Designing a minibinder for a DUF559 domain-containing protein

The site on this target, a DUF559 domain-containing protein from candidate-phyla bacteria, posed a problem of mixed chemistry. It was crowded with arginines and lysines, whose positive tips prefer water or a polar partner but whose long stems are hydrocarbon, and among them lay aromatic and aliphatic side chains.

Target sequence: MTKIYARKDRKIIRNKLRQNMTKSETVFWKYAKRKNLGYLFRRQYSIGKYIVDFYCPALKLIIEIDGITHLDEDVYNNDVIRQKYLENLGHKILRFKSEEILLNLHAVLENLSIYLKEREKQLQTSASPLPSLRRSGTSS

Starting design, a helical minibinder of 65 residues: NKIQMAAFEVEDLINYLFDNYGVNLDEILERLYAIEDEGDEESLEELESLIEELKSLVEAYDAAQ

Co-folded model of the target and the binder:
Amino acid sequence: MTKIYARKDRKIIRNKLRQNMTKSETVFWKYAKRKNLGYLFRRQYSIGKYIVDFYCPALKLIIEIDGITHLDEDVYNNDVIRQKYLENLGHKILRFKSEEILLNLHAVLENLSIYLKEREKQLQTSASPLPSLRRSGTSS
Amino acid sequence: NKIQMAAFEVEDLINYLFDNYGVNLDEILERLYAIEDEGDEESLEELESLIEELKSLVEAYDAAQ
Repeated sequence: MTKIYARKDRKIIRNKLRQNMTKSETVFWKYAKRKNLGYLFRRQYSIGKYIVDFYCPALKLIIEIDGITHLDEDVYNNDVIRQKYLENLGHKILRFKSEEILLNLHAVLENLSIYLKEREKQLQTSASPLPSLRRSGTSS
Repeated sequence: NKIQMAAFEVEDLINYLFDNYGVNLDEILERLYAIEDEGDEESLEELESLIEELKSLVEAYDAAQ
């Protein structure tokens, strides 16, 4: 039990992010939660040292809703490092602007639904030849 | 509020089990989000019971490591 709470500062950060979701994140979450898009998304999810806005583990898919105000030079450089780290772990990152979510949500969700199905198909094709389950000690 | 904070703890426990042990608790996560939307006193009791169960599961997996 103590292992899960060893990083108290990170738990505090996650909780603050969850309590203070932006308007666009809140709008998106209403339509993503509870498998409304056909896949289960998690919010403010930790991958390594980073916290992502929304994450679908089944698709290794990260969705980020970006506002322009966080793009100063230091934030931008750290974001490039963060994106490369997450992509090197095999995650796909989709980024939406807050305006797209707030002003054009139907189109975003329609296009996203198509993408999610294609992503699932892509991952099944890439992983196919052996059991997906990784059980140590029993395979040759 | 108390329901929201309890829901956050359930999310953290579910994510911990998935991240560290590959345990898939998606059905519980779906139930969690439904409970959060309801927001009544019975919801808090359900979340607190779920926290206890998930903590026990974490302890079992950690000990088996």

All structures and binding changes came from a computational model's assessment of predicted interfaces, and none was measured. A script chose the replacements and applied them to the baseline, meaning the best design so far. Target residues are labelled as such below, and all others belong to the binder.

Trial 1. E11S, E30R and E59R replaced three glutamates. E11, on helix 1, had formed salt bridges with target R18 and R43; E30, on helix 2, had paired with target K35; and E59, on helix 3, had no steady partner. On this prediction, the replacements would make binding weaker. The variant could not be placed reliably and was dropped. Lost salt bridges and added positive charge near a basic surface were both plausible causes.

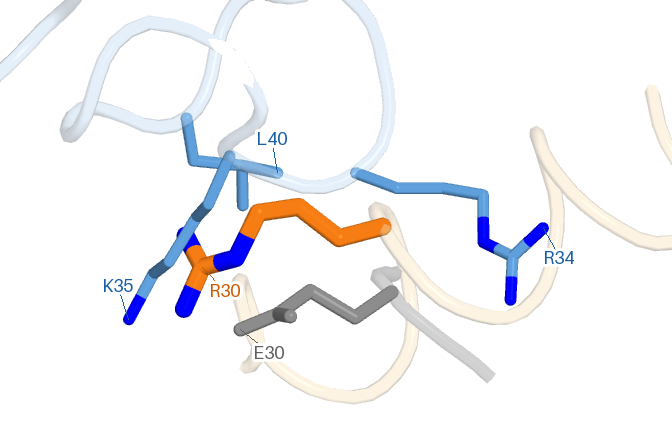
E30R overlaid on the baseline pose near target R34, K35 and L40, with the old side chain gray, the new one orange and target residues blue. Each close-up shows one of several predicted models, with close polar atoms joined by dashes; the text follows the consensus of the predictions, so the two can differ.

Trial 2. E9K and D19E changed helix 1, where E9 had hydrogen-bonded to target Y5 and D19 to target Y45. The pair left the design a weaker predicted binder. No dependable pose emerged, and the baseline stayed. Reversing the charge at position 9 seemed more disruptive than lengthening an acid at 19, though the effects were not separated.

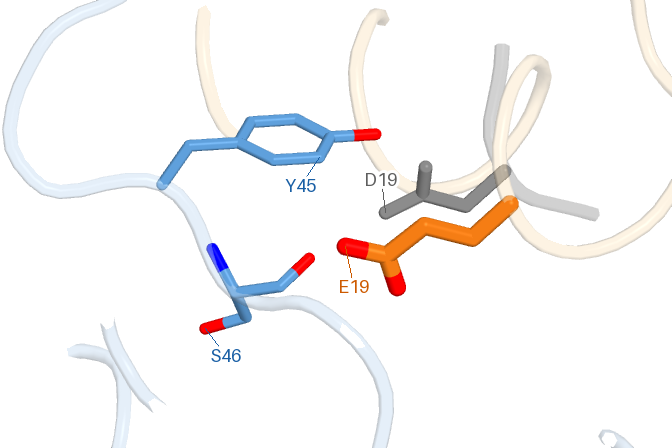
D19E beside target Y45 and S46.

Trial 3. E11L and E59K replaced the acid bridging target R18 and R43 and an acid with no lasting contact. In simulations of the complex, the variant was predicted to bind less favorably than the baseline. Its position was uncertain, and it was set aside. Leucine can lie against an arginine stem but cannot pair with its charge, which may have mattered alongside the added lysine.

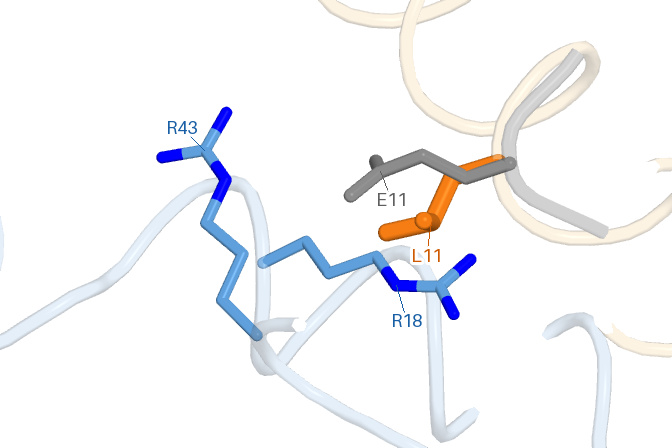
E11L with target R18 and R43.

Trial 4. E11I came with E36A. Both glutamates had formed salt bridges with target R43, and E11 also with target R18. The prediction was that these replacements would weaken binding. The model found no convincing arrangement, and neither was kept. The pair probably deprived target R43 of the negative charge that had met it from both helices.

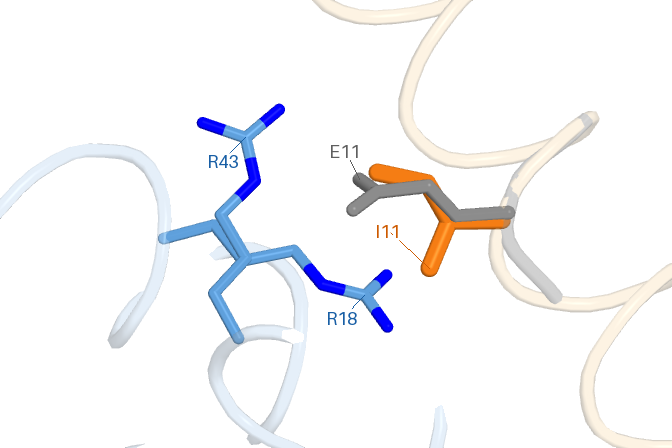
E11I overlaid on the baseline pose near target R18 and R43.

Trial 5. F18L and E30I replaced a ring resting on target R42 and P57 and the acid paired with target K35. They left the design a stronger predicted binder, and both entered the baseline. L18 still touched target P57, I30 lay against target R34, K35 and L40, and D62 gained contact with target T2. Nonpolar packing on the leucine and the basic stems may have outweighed the lost salt bridge, but F18L could also have contributed.

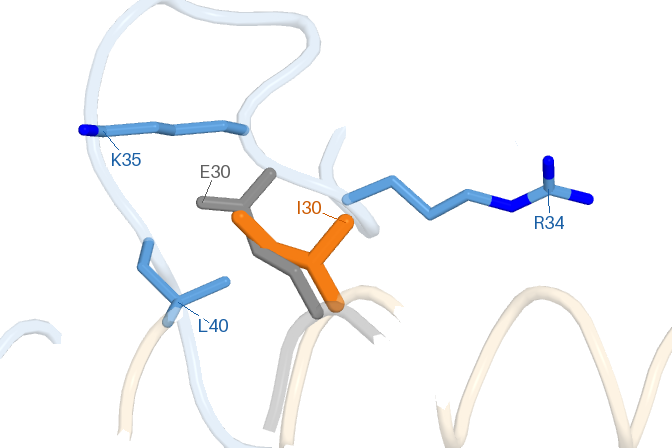
E30I among target R34, K35 and L40.

Trial 6. N20W, D26T and L29Y were made together. N20 had hydrogen-bonded to target K3, while D26 and L29 had both met target L40 and R42, with D26 pairing with the arginine's charge. The variant was computed to bind far less favorably than the baseline. It had no trustworthy pose and was discarded. Loss of the salt bridge and crowding by the new rings were possible explanations.

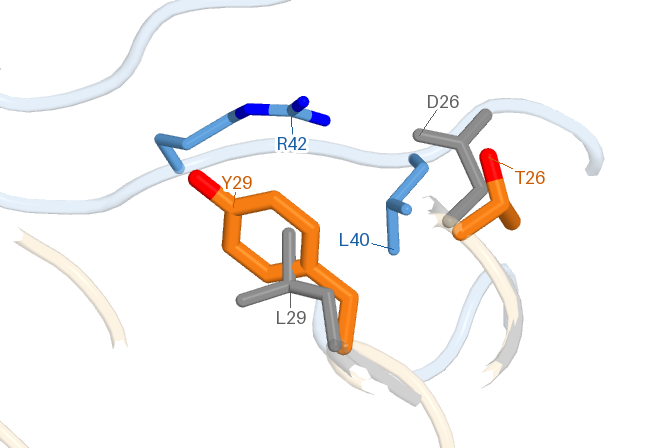
L29Y and D26T overlaid on the baseline pose near target L40 and R42.

Trial 7. N15E and I30D introduced acids. Binder N15 had hydrogen-bonded to target R42 and leaned on target Y45, and I30 had covered target R34, K35 and L40. On this prediction, the pair would make binding much weaker. The new contacts could not be established, and the baseline stood. Negative charge apparently did not suit every part of this basic site, perhaps because it displaced close packing.

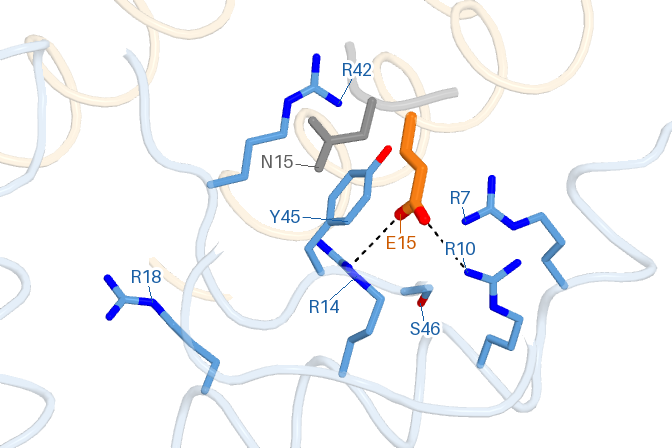
Binder N15E with nearby target residues, including R14, R18, R42 and Y45.

Trial 8. N15L and D19V put aliphatic side chains where binder N15 had hydrogen-bonded to target R42 and D19 to target Y45. They left the design a much weaker binder in the model. Its placement was unresolved, and it was not kept. Neither new side chain can form hydrogen bonds, so the polar groups of these target residues probably lost their partners.

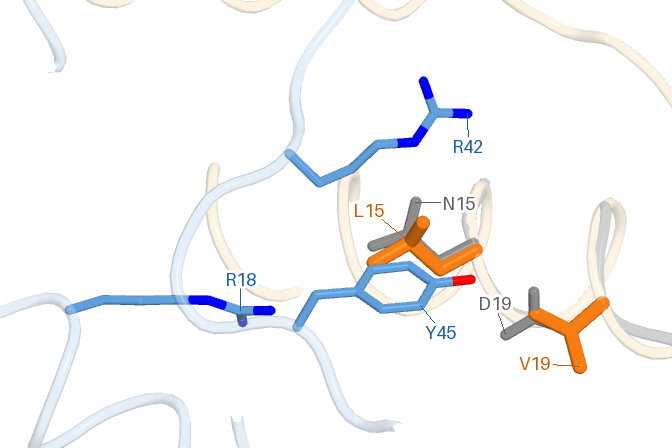
Binder N15L and D19V overlaid on the baseline pose near target R18, R42 and Y45.

Trial 9. F8Q and E36W replaced the ring lying across target N15, R18 and Q19 and an acid paired with target R43. In simulations, this variant was predicted to bind far less favorably than the baseline. No reliable complex could be modelled, and both replacements were dropped. Glutamine may have offered too little flat surface, while tryptophan added bulk where a salt bridge had been.

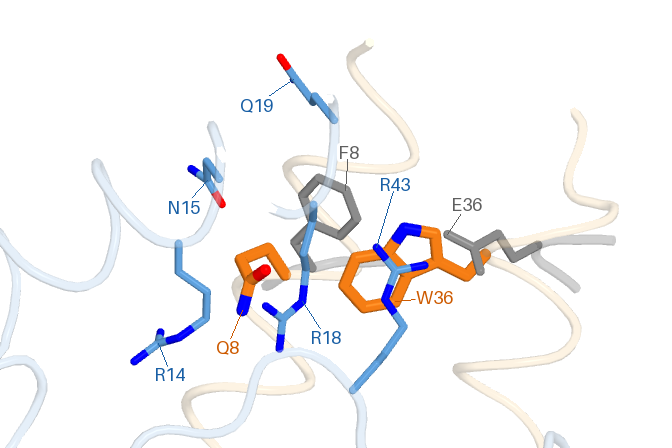
F8Q and E36W with target R14, N15, R18, Q19 and R43.

Trial 10. L18M accompanied Y33W. L18 had touched target P57, and Y33 had rested against target W29 and K33. By this prediction, the replacements would make binding weaker. The pose was too uncertain for contacts to explain the result, and the baseline was retained. Both changes kept the general character of the side chain, so shape may have been at issue.

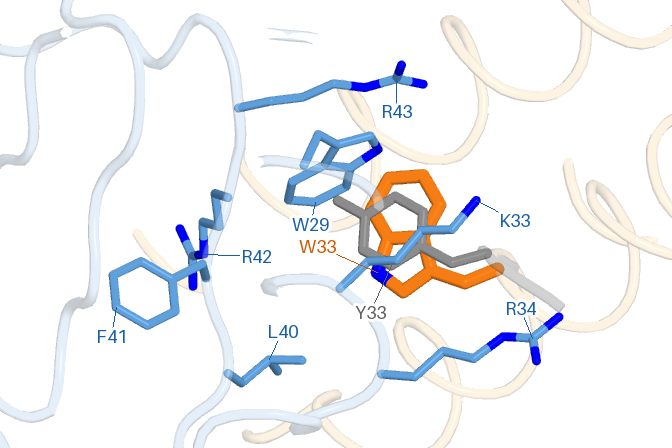
Y33W with surrounding target residues, including W29, K33 and R34.

Trial 11. F8Y, E9Y and Y16K altered helix 1. F8 had covered target N15, R18 and Q19, E9 had paired with target K11, and Y16 had contacted target K3 and I4. The set left the design a far weaker predicted binder. It could not be positioned with confidence and was rejected. Removing an acid and adding a lysine, each near a target lysine, plausibly spoiled the charge match; the effect of F8Y alone remained unknown.

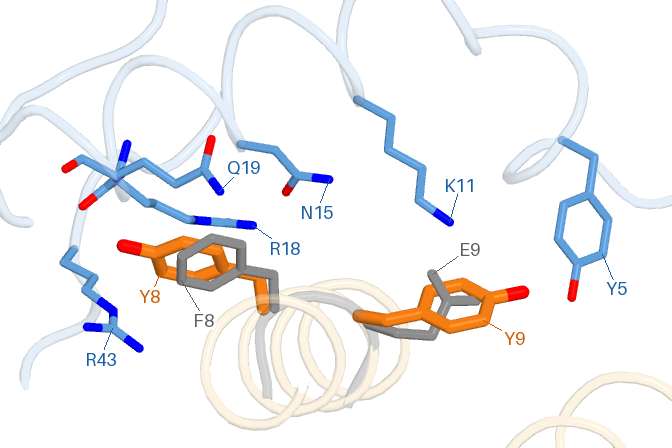
F8Y and E9Y overlaid on the baseline pose near target Y5, K11, N15, R18, Q19 and R43.

Trial 12. E11Q and N15I replaced the acid serving target R18 and R43 and the amide meeting target R42 and Y45. The simulated variant was expected to bind much less favorably than the baseline. No clear pose resulted, and it was dropped. Glutamine keeps glutamate's shape without its charge, so the result fitted a need for an acid at 11, although losing the hydrogen bond at 15 could also explain it.

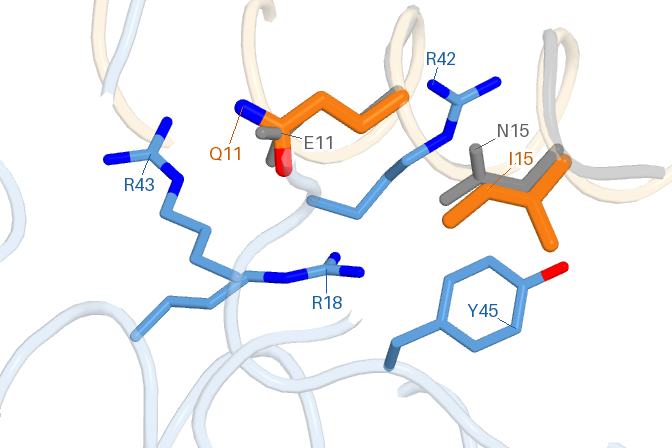
Binder N15I and E11Q overlaid on the baseline pose near target R18, R42, R43 and Y45.

Trial 13. A7I, L29I and K55Q changed each helix. A7 had lacked a steady partner, L29 had sat against target L40 and R42, and K55 had only grazed target Y5. On this prediction, the set would make binding stronger, and it became the baseline. I7 brushed target R43, I29 kept the same neighbors, and Q55 made no lasting contact. Elsewhere, packing appeared between E11 and target R18, D19 and target Y5, and N20 and target K3, while contacts with target T2, I4 and K35 were lost. A small resettling of the interface seemed possible, with no single replacement clearly responsible.

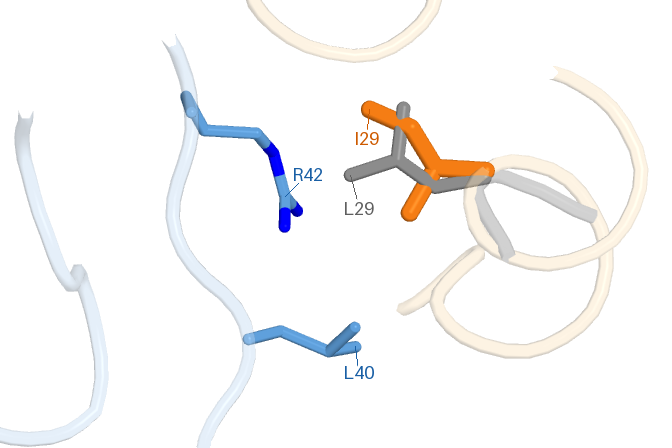
L29I beside target L40 and R42.

Trial 14. Q4E, M5E and L18H were combined. Q4 had lightly touched target Q19, M5 had skimmed target N15 and Q19, and L18 had rested on target P57. They left the design a much weaker predicted binder. Its contacts were undetermined, and the baseline held. A polar histidine may have suited the proline's hydrocarbon ring poorly, though the peripheral acids could have shared the blame.

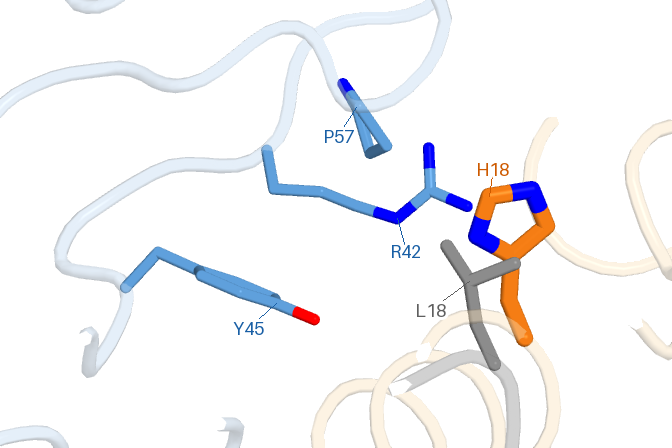
L18H with target R42, Y45 and P57.

Trial 15. E11K and D19Y replaced the acid paired with target R18 and R43 and the acid that touched target Y5 and hydrogen-bonded to target Y45. In simulations of the complex, the variant was predicted to bind far less favorably than the baseline. It found no settled position and was discarded. Lysine was probably repelled by the arginines, and tyrosine may have been too large at 19.

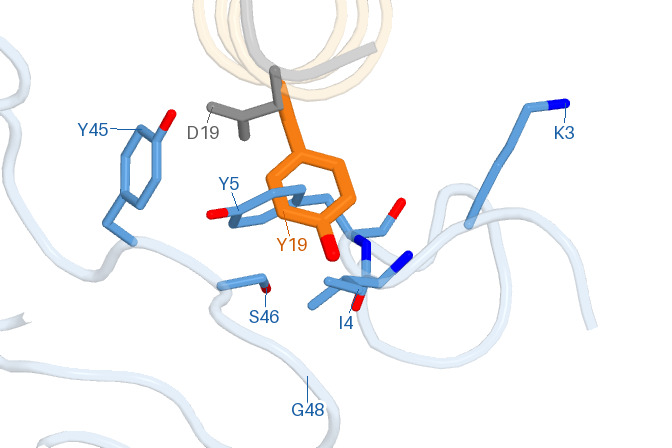
D19Y overlaid on the baseline pose near target residues including Y5, Y45 and S46.

Trial 16. D19E came with I29Y. D19 had met target Y5 and Y45, and I29 had lain against target L40 and R42. The prediction was that the pair would weaken binding, so the baseline stayed. Both new side chains kept those partners. However, I30 lost its packing on target L40, as did E11 on target R18. Y33 shifted its packing from target R34 to target K33 and gained a backbone hydrogen bond with target R34, while E36 paired with target K33. The larger ring at 29 may have unsettled its neighbors.

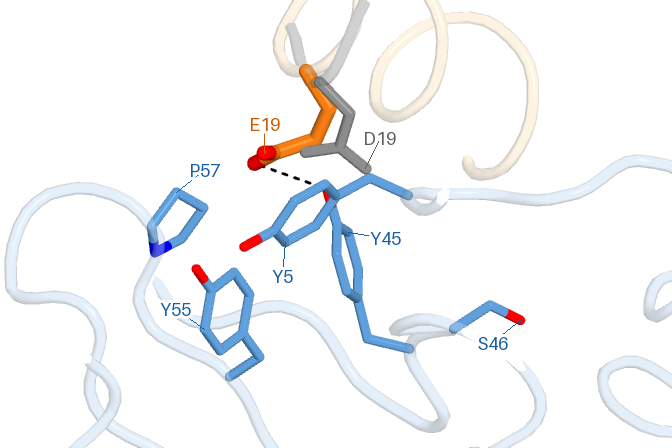
D19E with target Y5, Y45, S46, Y55 and P57.

Trial 17. D19E and N20Q each lengthened a side chain by one methylene. D19 had contacted target Y5 and Y45, and N20 target K3. The pair left the design a stronger predicted binder and was carried forward. E19 kept the hydrogen bond and packing with target Y45 but left target Y5, Q20 just reached target T2, and Y16 gained contact with that threonine. These contacts did not clearly explain the gain. Since trial 16 also contained D19E, the different outcomes pointed to the accompanying replacements.

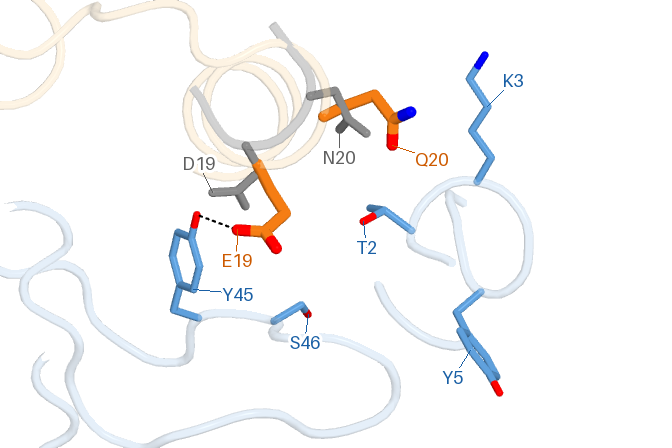
D19E and N20Q with target T2, K3, Y5, Y45 and S46.

Trial 18. F8W and A34W placed tryptophans where F8 had covered target N15, R18 and Q19 and A34 had scarcely reached target R34. The variant was predicted to bind more favorably than the baseline and replaced it. W8 kept the same partners and W34 lay against target R34, although E11 no longer packed against target R18, nor Y16 against target T2. Broad indole rings suit arginine and amide side chains, which may have helped at either position.

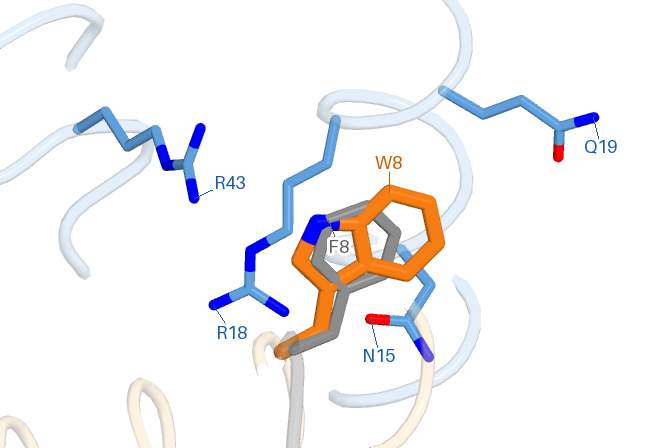
F8W with target N15, R18, Q19 and R43.

The design from trial 18 was the best overall, carrying A7I, F8W, F18L, D19E, N20Q, L29I, E30I, A34W and K55Q. It was predicted to bind far more favorably than the starting design, and its interface was modelled with confidence.

Final sequence: NKIQMAIWEVEDLINYLLEQYGVNLDEIIIRLYWIEDEGDEESLEELESLIEELQSLVEAYDAAQ

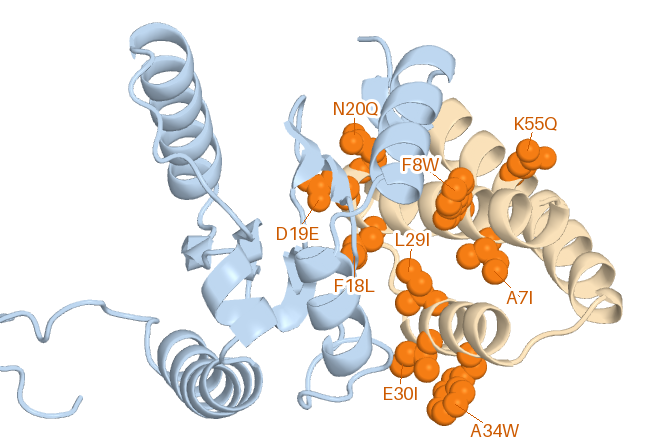
The whole final complex, with the target pale blue, the binder pale orange and the side chains that differ from the start as orange spheres.

The predictions favored an interface on helices 1 and 2 with acids placed against particular basic residues: E9 at target K11, E11 at target R18 and R43, D12 at target R14 and R18, D26 at target R42, E36 at target R43, and D37 at target K33 and R34. Every variant lacking E11 fared worse, though always with other replacements, and D12 and D37 were never varied. The favored designs also kept hydrogen-bonding groups, with asparagine at 15 for target R42 and an acid at 19 for target Y45.

Around these polar contacts, the predictions favored aromatic rings: W8 across target N15, R18 and Q19, Y16 by target K3 and Y5, Y33 by target W29 and R34, and W34 on target R34. Branched aliphatic residues suited the remaining patches, with L18 at target Y45 and P57, and I29 and I30 around target L40.

The predictions disfavored variants that added positive charge, removed the acids facing arginines, or put a nonpolar or acidic residue at 15, tyrosine at 29, or a charged residue at 30. Because no replacement was tried alone, these preferences were inferred from combinations.